# Side-chain substitutions in a minibinder against integration host factor subunit alpha

Target, bacterial integration host factor subunit alpha: MTKADIIEGVYEKVGFSKKESAEIVELVFDTLKETLERGDKIKISGFGNFQVRQKKARVGRNPQTGKEIEISARRVLTFRPSQVLKSALNGEAPPEDHAEIDAREEAAADAAEARGEDFDEEGMEDMEG

Starting design, an 83-residue minibinder: DRDDVERFLKIIRARIKIARSIMKYAKESGKISPSFRRRLIKLIRFLKRIARKVKKDGKPTKAQRIVVQALKVVAQALMKELQ

Predicted structure:
């Protein structure tokens, strides 16, 4: 579920214009990105989990010259929607075990972050936008 | 249920009151940025729009409840920016 998917669901299910739906979603994302410190996590009941991460600086290589280049560190905002939000925006009832599903997904994401692999390279770039 | 709608509208009105208090503190501090002010005005506007929609429809949707929870956290985050 991308930011664009959330905007479309707000348009369809909350009763705002498309422009206003985009503004609400951007208001939420931009405010949290500005406010969360590195490594902070916020859970919004029925909505999802937000976390700001620092992408590590690393060395790359210019494919034309072969010279090393430094890819700078940057802040990214990640978002994991809850089952309640997903269901509400799709016009469905949440599963009865939605809290259990969300807890398992959250634990899996925390375990992956502790291993240091999945948060450095993926979909988190999409949430900066 | 009429009582459910009134409880939800009461929550929204309380959130609007808090947002207006945040605006007052920000103005008195003298350090309100244009971006902060715009976000706070949008927050109030959207809360009012949800309240109007719920009042017209006679019930809140699940999506509306979820968005109001997100806007509550936005207000808390905006207050933290002043500190």
């Amino acid at each position: 579920m991308t930011k664009a998917d959330i905007i479309e669901g707000v348009y369809e299910k909350v009763g705002f214009s498309k422009k206003e739906s985009a503004e609400i979603v951007e208001l939420v994302f931009d405010t949290l990105k500005e406010t969360l410190e590195r490594g902070d996590k916020i859970k919004i009941s029925g909505f999802g989990n937000f976390q700001v991460r620092q992408k590590k600086a690393r060395v790359g290589r210019n494919p034309q010259t072969g010279k090393e280049i430094e890819i700078s560190a940057r802040r990214v905002l990640t978002f994991r929607p809850s089952q309640v939000l997903k269901s509400a925006l799709n016009g469905e009832a949440p599963p009865e075990d939605h809290a259990e599903i969300d807890a398992r997904e959250e634990a899996a994401a925390d375990a992956a972050e502790a291993r240091g692999e999945d948060f450095d390279e993926e979909g988190m770039e999409d949430m900066e936008g | 249920d009429r009582d459910d709608v009134e409880r939800f509208l009461k929550i929204i009105r309380a959130r609007i009151k808090i947002a207006r208090s945040i605006m007052k503190y920000a103005k008195e501090s003298g350090k309100i940025s244009p971006s902060f002010r715009r976000r706070l005005i949008k927050l109030i506007r959207f809360l009012k729009r949800i309240a109007r929609k719920v009042k017209k429809d006679g019930k809140p949707t699940k999506a509306q409840r979820i968005v109001v929870q997100a806007l509550k956290v936005v207000a808390q985050a905006l207050m933290k920016e002043l500190q």

The site on the target was largely nonpolar. It comprised helical residues such as V10, V14, I24, L27, V28, T31, L32, T35, V84, L85 and L89, together with strand residues I42, I44 and F47, and was bordered by charged residues including E20 and E23. Helix 3 of the binder lay along the nonpolar surface, while helix 2 faced the target from F16 to T31.

All structures and outcomes were computational predictions, untested by experiment. In each round, substitutions were made in the best design so far, called the reference, and the variant was compared with it.

## The nonpolar surface and its acidic border

In round 1, I66→D was predicted to be strongly deleterious. The isoleucine, on binder helix 3, had rested against target G46, F47, V84 and L85, whereas the aspartate variant could not be placed on the target with confidence. Burying a carboxylate among nonpolar groups is costly, which probably accounted for the result.

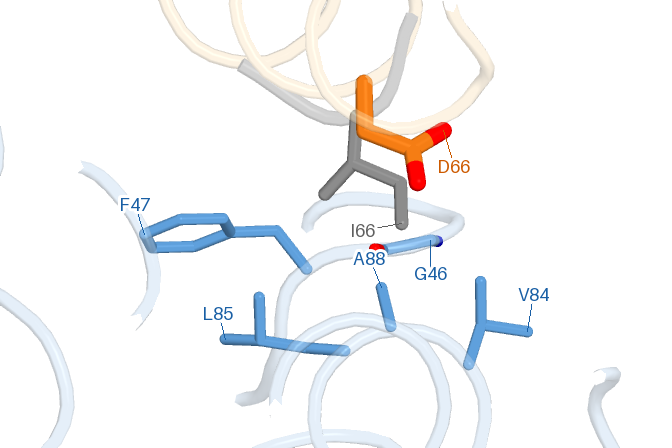
I66→D beside target G46, F47, V84 and L85, with the old side chain in gray, the new one in orange and target residues in blue. Dashes in these pictures mark polar contacts in a single prediction; some don't hold up in repeat predictions, and the text doesn't count them.

Round 2 tested R49→E on helix 2, and the prediction was neutral. A salt bridge to target E20 gave way to a close approach of like charges, although packing on target F16 persisted and binder K62 gained contact with target A88. The salt bridge apparently contributed little, as is common near solvent. The starting design remained the reference.

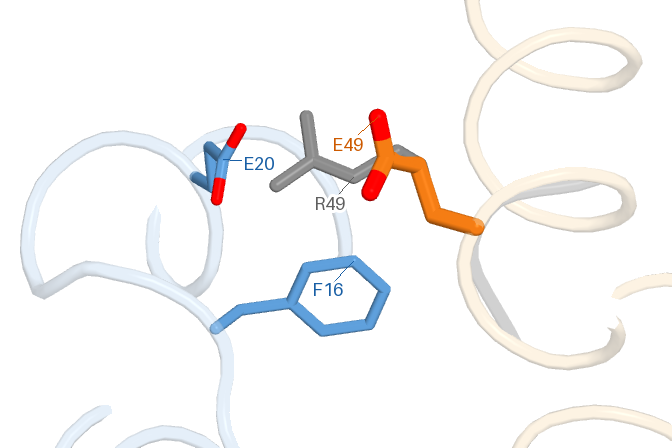
R49→E with target F16 and E20.

A77→L, in round 3, was predicted to be beneficial and was carried forward. On helix 3, the alanine had reached only target T35, while leucine extended to T31, L32 and I42 as well. The larger side chain plausibly filled spare nonpolar space, outweighing the loss of contacts between binder F46 and target L27 and between binder A70 and target I44.

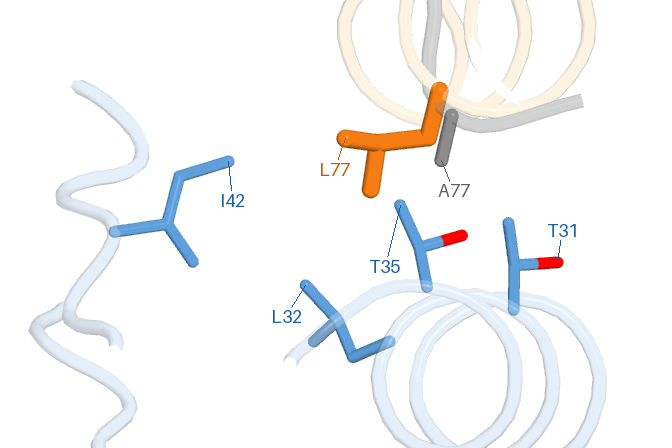
A77→L with target T31, L32, T35 and I42.

Round 4 introduced A63→L near the start of helix 3, with a beneficial predicted effect. Leucine kept the alanine's contact with target K13 and added V10, V14 and L89, suggesting that it covered a hydrophobic patch beyond a methyl group's reach. Binder V67 and L71 also settled against target I24, although binder Q64 lost its hydrogen bond to the backbone of target V14. This variant became the reference.

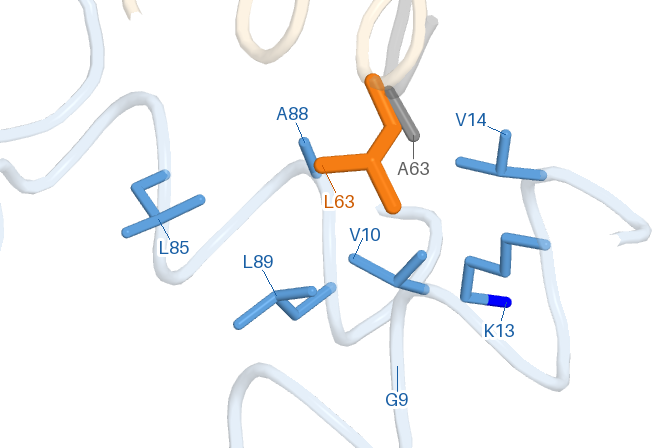
A63→L with nearby target residues, including V10, K13, V14 and L89.

## Contacts along helices 2 and 3

The helix 3 combination Q64→N/L78→F/E81→Y was predicted to be deleterious in round 5 and was not retained. The shorter N64 only grazed target V14, F78 lay against target T31 as leucine had, and Y81 gave up the glutamate's hydrogen bond to target T35 without finding a stable partner. Binder R39 and R45 also lost their polar links to target T31 and E23, respectively. No single substitution could be held responsible.

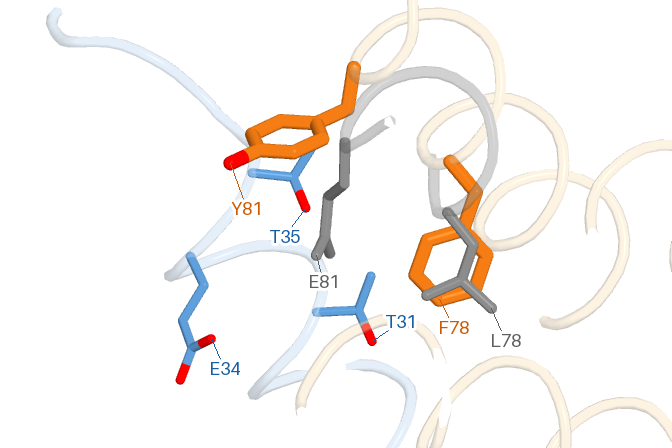
E81→Y and L78→F with target T31, E34 and T35.

For F46→Y on helix 2, round 6 returned a neutral prediction. Both rings lay against target E20, E23 and I24, but tyrosine exchanged contact with target F16 for a hydrogen bond to E23. The gain and loss may have offset each other, and the reference kept phenylalanine.

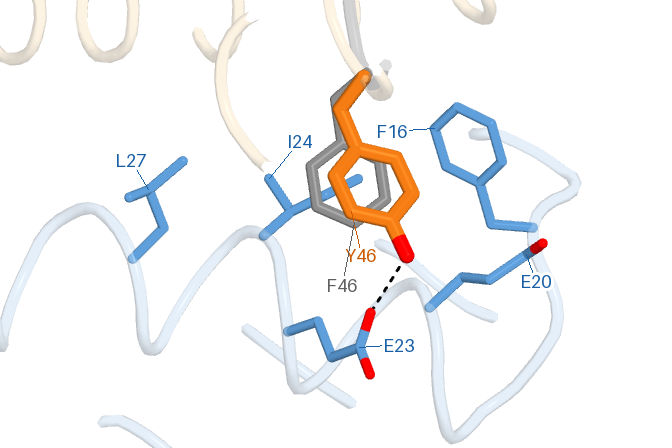
F46→Y with target F16, E20, E23, I24 and L27.

Round 7 combined L43→I/I66→H/V73→W and was predicted to be highly deleterious. In the reference, L43 on helix 2 had skimmed target L27, I66 had occupied the patch around target F47 and L85, and V73 had met target I44. The variant had no reliable binding arrangement. A polar histidine in that patch or a bulky tryptophan against the strand could have been disruptive, but the effects were not separated.

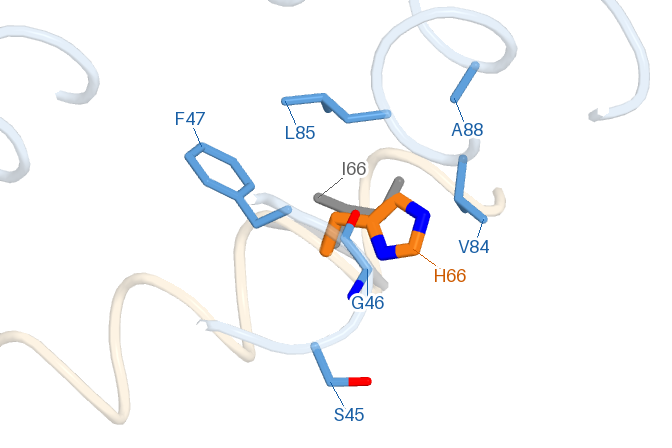
I66→H with surrounding target residues, including G46, F47, V84 and L85.

In round 8, I66→L/L71→Q/L77→F had a strongly deleterious predicted effect. L66 retained target G46, V84 and L85 but lost F47, and the polar Q71 made only glancing contact where leucine had packed against target I24. F77 kept target L32 and T35, left T31 and reached L36 and I42. Poorer shape matching and reduced nonpolar burial were both plausible causes, with neither tested alone.

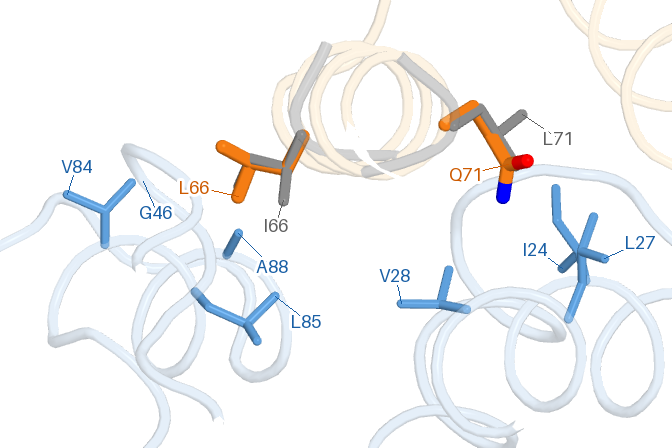
I66→L and L71→Q with target residues including I24, V28, G46, V84 and L85.

## Helix 3 and its ends

K62→E, at the start of helix 3, was predicted to be neutral in round 9. Lysine had only brushed target A93 and P94, and glutamate was similarly marginal against target A88. Charge seemed to matter little at so peripheral a position, and the round 4 design stayed the reference.

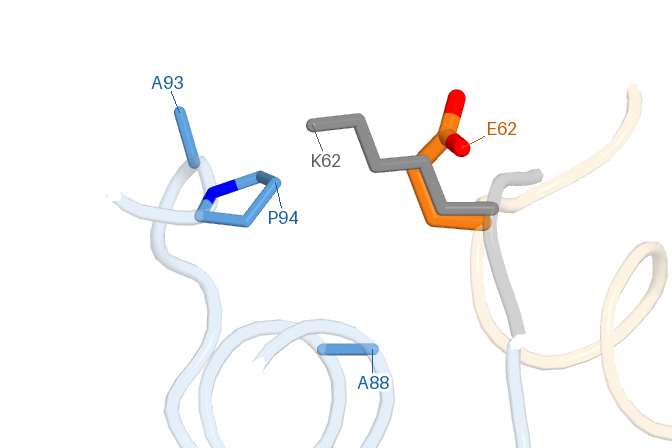
K62→E with target A88, A93 and P94.

Round 10 gave a deleterious prediction for K42→I/I66→S/Q69→G. Serine formed a hydrogen bond to the backbone of target G46 but surrendered the packing on F47, V84 and L85. The new isoleucine on binder helix 2 engaged target L27, while position 69 stayed at the fringe of target I44. Lost packing at 66 was a likely cause, although glycine might also have destabilized helix 3.

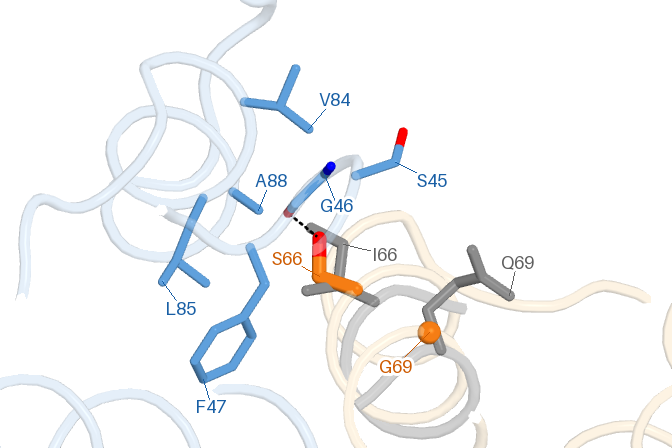
I66→S and Q69→G with target residues including S45, G46, F47, V84 and L85.

The predicted effect of K80→Q in round 11 was neutral. Near the end of helix 3, glutamine leaned on target T35 just as lysine had, so the contact did not appear to require a positive charge.

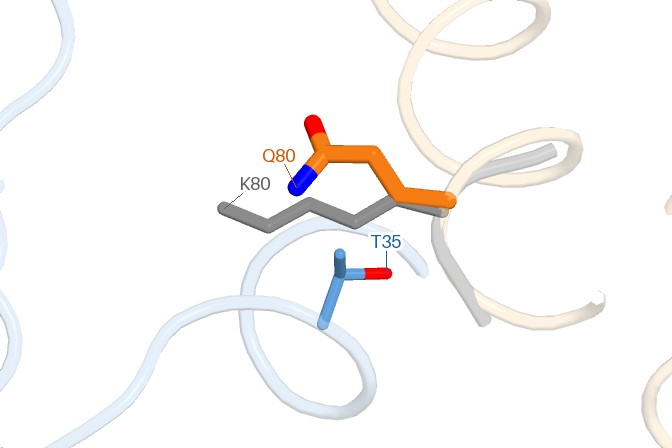
K80→Q with target T35.

In round 12, K62→L was likewise predicted to be neutral. Unlike the loosely engaged lysine, leucine packed against target V84, A88 and P94, and binder L63 also reached A88. The contacts did not explain why this extra packing brought no gain. Neither Q80 nor L62 was carried forward.

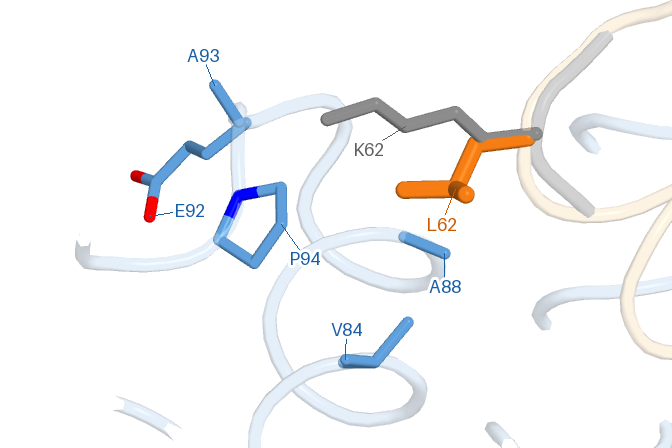
K62→L with target V84, A88, E92, A93 and P94.

Round 13 placed A70→P in the middle of helix 3, a substitution predicted to be severely deleterious. Proline preserved the alanine's contacts with target V28 and F47 and added I44, but it cannot donate a backbone hydrogen bond and probably distorted the helix. Consistent with a wider disturbance, binder I66 lost contact with target G46, binder R39 its hydrogen bond to target T31, and binder R45 its salt bridge to target E23.

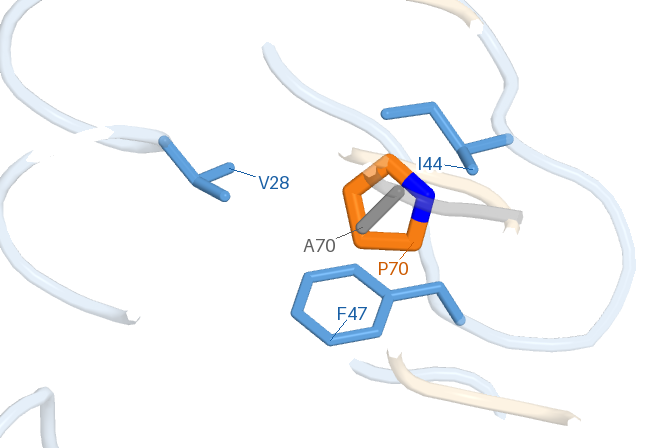
A70→P with target V28, I44 and F47.

## The surface around target I24 and L27

L43→Y on helix 2 drew a neutral prediction in round 14 and was not kept. Tyrosine, like leucine, scarcely reached target L27, suggesting that the added bulk was not directed into the interface.

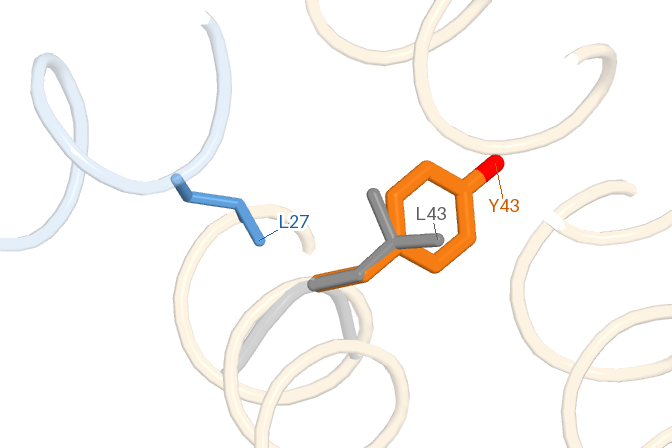
L43→Y with target L27.

Round 15 examined F46→V, which was predicted to be neutral. Of the phenylalanine's target partners, F16, E20, E23 and I24, valine held only I24, and binder V67 and L71 lost their own contacts with that residue. New packing by binder R39 on target D30 and T31, and by binder K42 on target L27, may have compensated. The reference was unchanged.

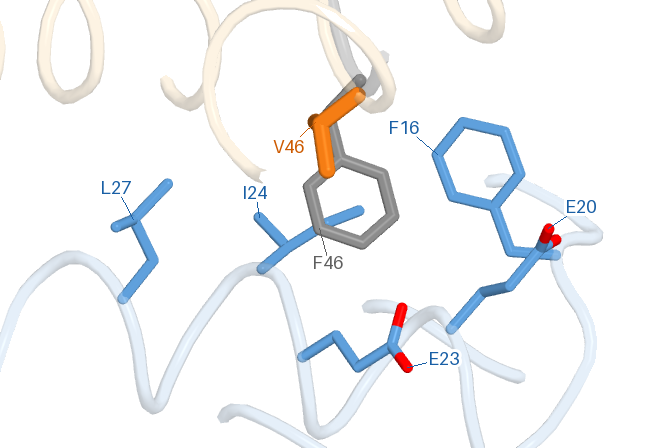
F46→V with target F16, E20, E23, I24 and L27.

In round 16, R52→S/T61→V/V67→L was predicted to be beneficial, and all three substitutions entered the reference. Position 52 on helix 2 had no persistent target contact before or after, and loop position 61 remained barely within reach of target K13. On helix 3, L67 kept the valine's contact with target I24 and extended to V10. Elsewhere, binder K42 gained target L27 and binder I50 lost target F16. The longer reach at 67 offered the simplest explanation, although it was not tested alone.

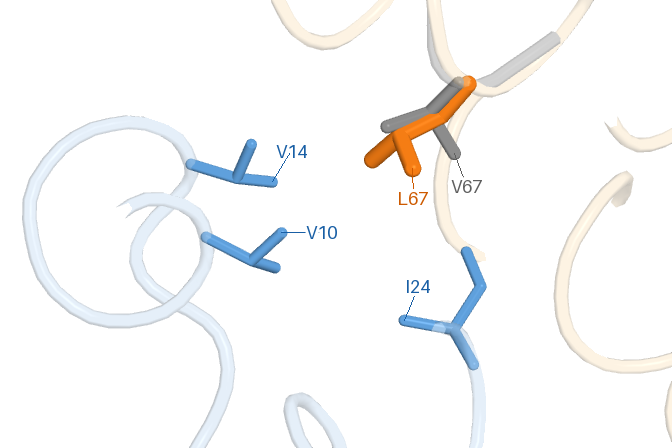
V67→L with target V10, V14 and I24.

L67→Q followed in round 17 and was predicted to be strongly deleterious. Leucine had bridged target V10 and I24, but with glutamine no dependable complex emerged. Because the two side chains are similar in size, the result pointed to a need for nonpolar character, and leucine was retained.

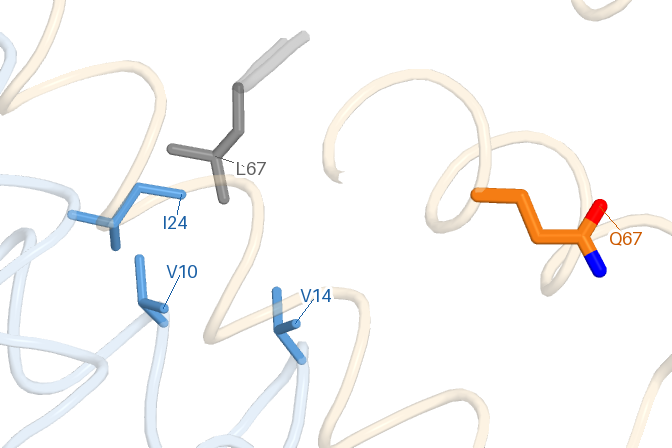
L67→Q with target V10, V14 and I24, the variant being overlaid on the earlier design's pose.

Round 18 applied F46→Y to the current reference, with a strongly deleterious predicted outcome. The binder shifted on the target, and tyrosine held none of the phenylalanine's contacts with target F16, E20, E23 and I24. Binder K42, R45 and L71 also parted from target L27, E23 and I24, respectively. The same substitution had been neutral in round 6, so its effect appeared to depend on the R52→S/T61→V/V67→L background, for reasons the contacts did not reveal.

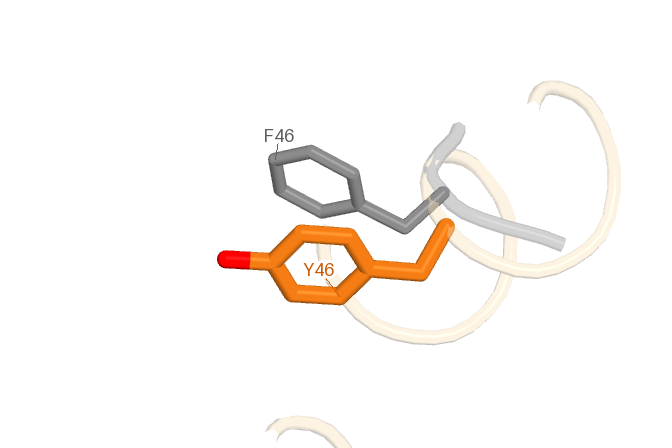
F46→Y, with the old binder overlaid on the new pose.

## The interface as a whole

The best design was that of round 16, which carried R52→S/T61→V/A63→L/V67→L/A77→L. It was predicted to be far better than the starting design, and its interface was modelled with confidence.

Final sequence: DRDDVERFLKIIRARIKIARSIMKYAKESGKISPSFRRRLIKLIRFLKRIASKVKKDGKPVKLQRILVQALKVVAQLLMKELQ

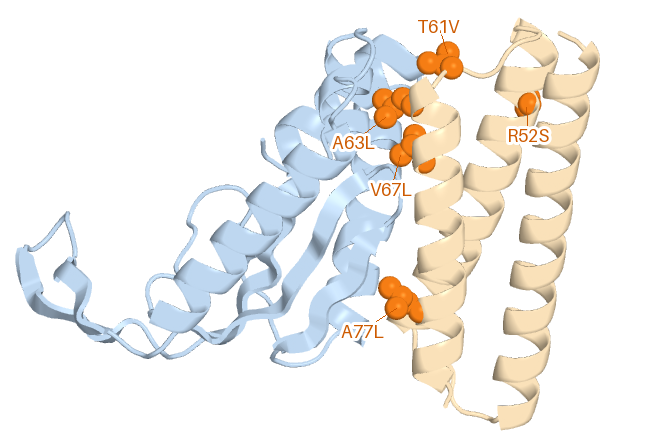
The final complex, with the target in pale blue, the binder in pale orange and side chains that differ from the start as orange spheres.

The predictions favored a continuous aliphatic face on an intact helix 3. Leucine improved on alanine at binder position 63, against target V10, V14 and L89, and at position 77, against target T31, L32 and T35. Leucine also suited position 67, between target V10 and I24, although its advantage over valine was seen only in combination. Isoleucine was preferred at 66, against target F47, V84 and L85: every variant that replaced it fared worse, though only aspartate was tested alone. Binder A70, L71, V73, V74 and L78 completed this face.

Around it, binder R39 and E81 formed hydrogen bonds to target T31 and T35, and binder R45 paired with target E23, but their individual worth was not established. Phenylalanine was the safer aromatic residue at 46, where valine and tyrosine were tolerated in an earlier background but tyrosine was not in the final one. Single substitutions at binder positions 43, 49, 62 and 80 made little difference. Overall, the predictions favored filling the nonpolar space beneath helix 3 while avoiding charged or polar side chains at 66 and 67 and proline at 70.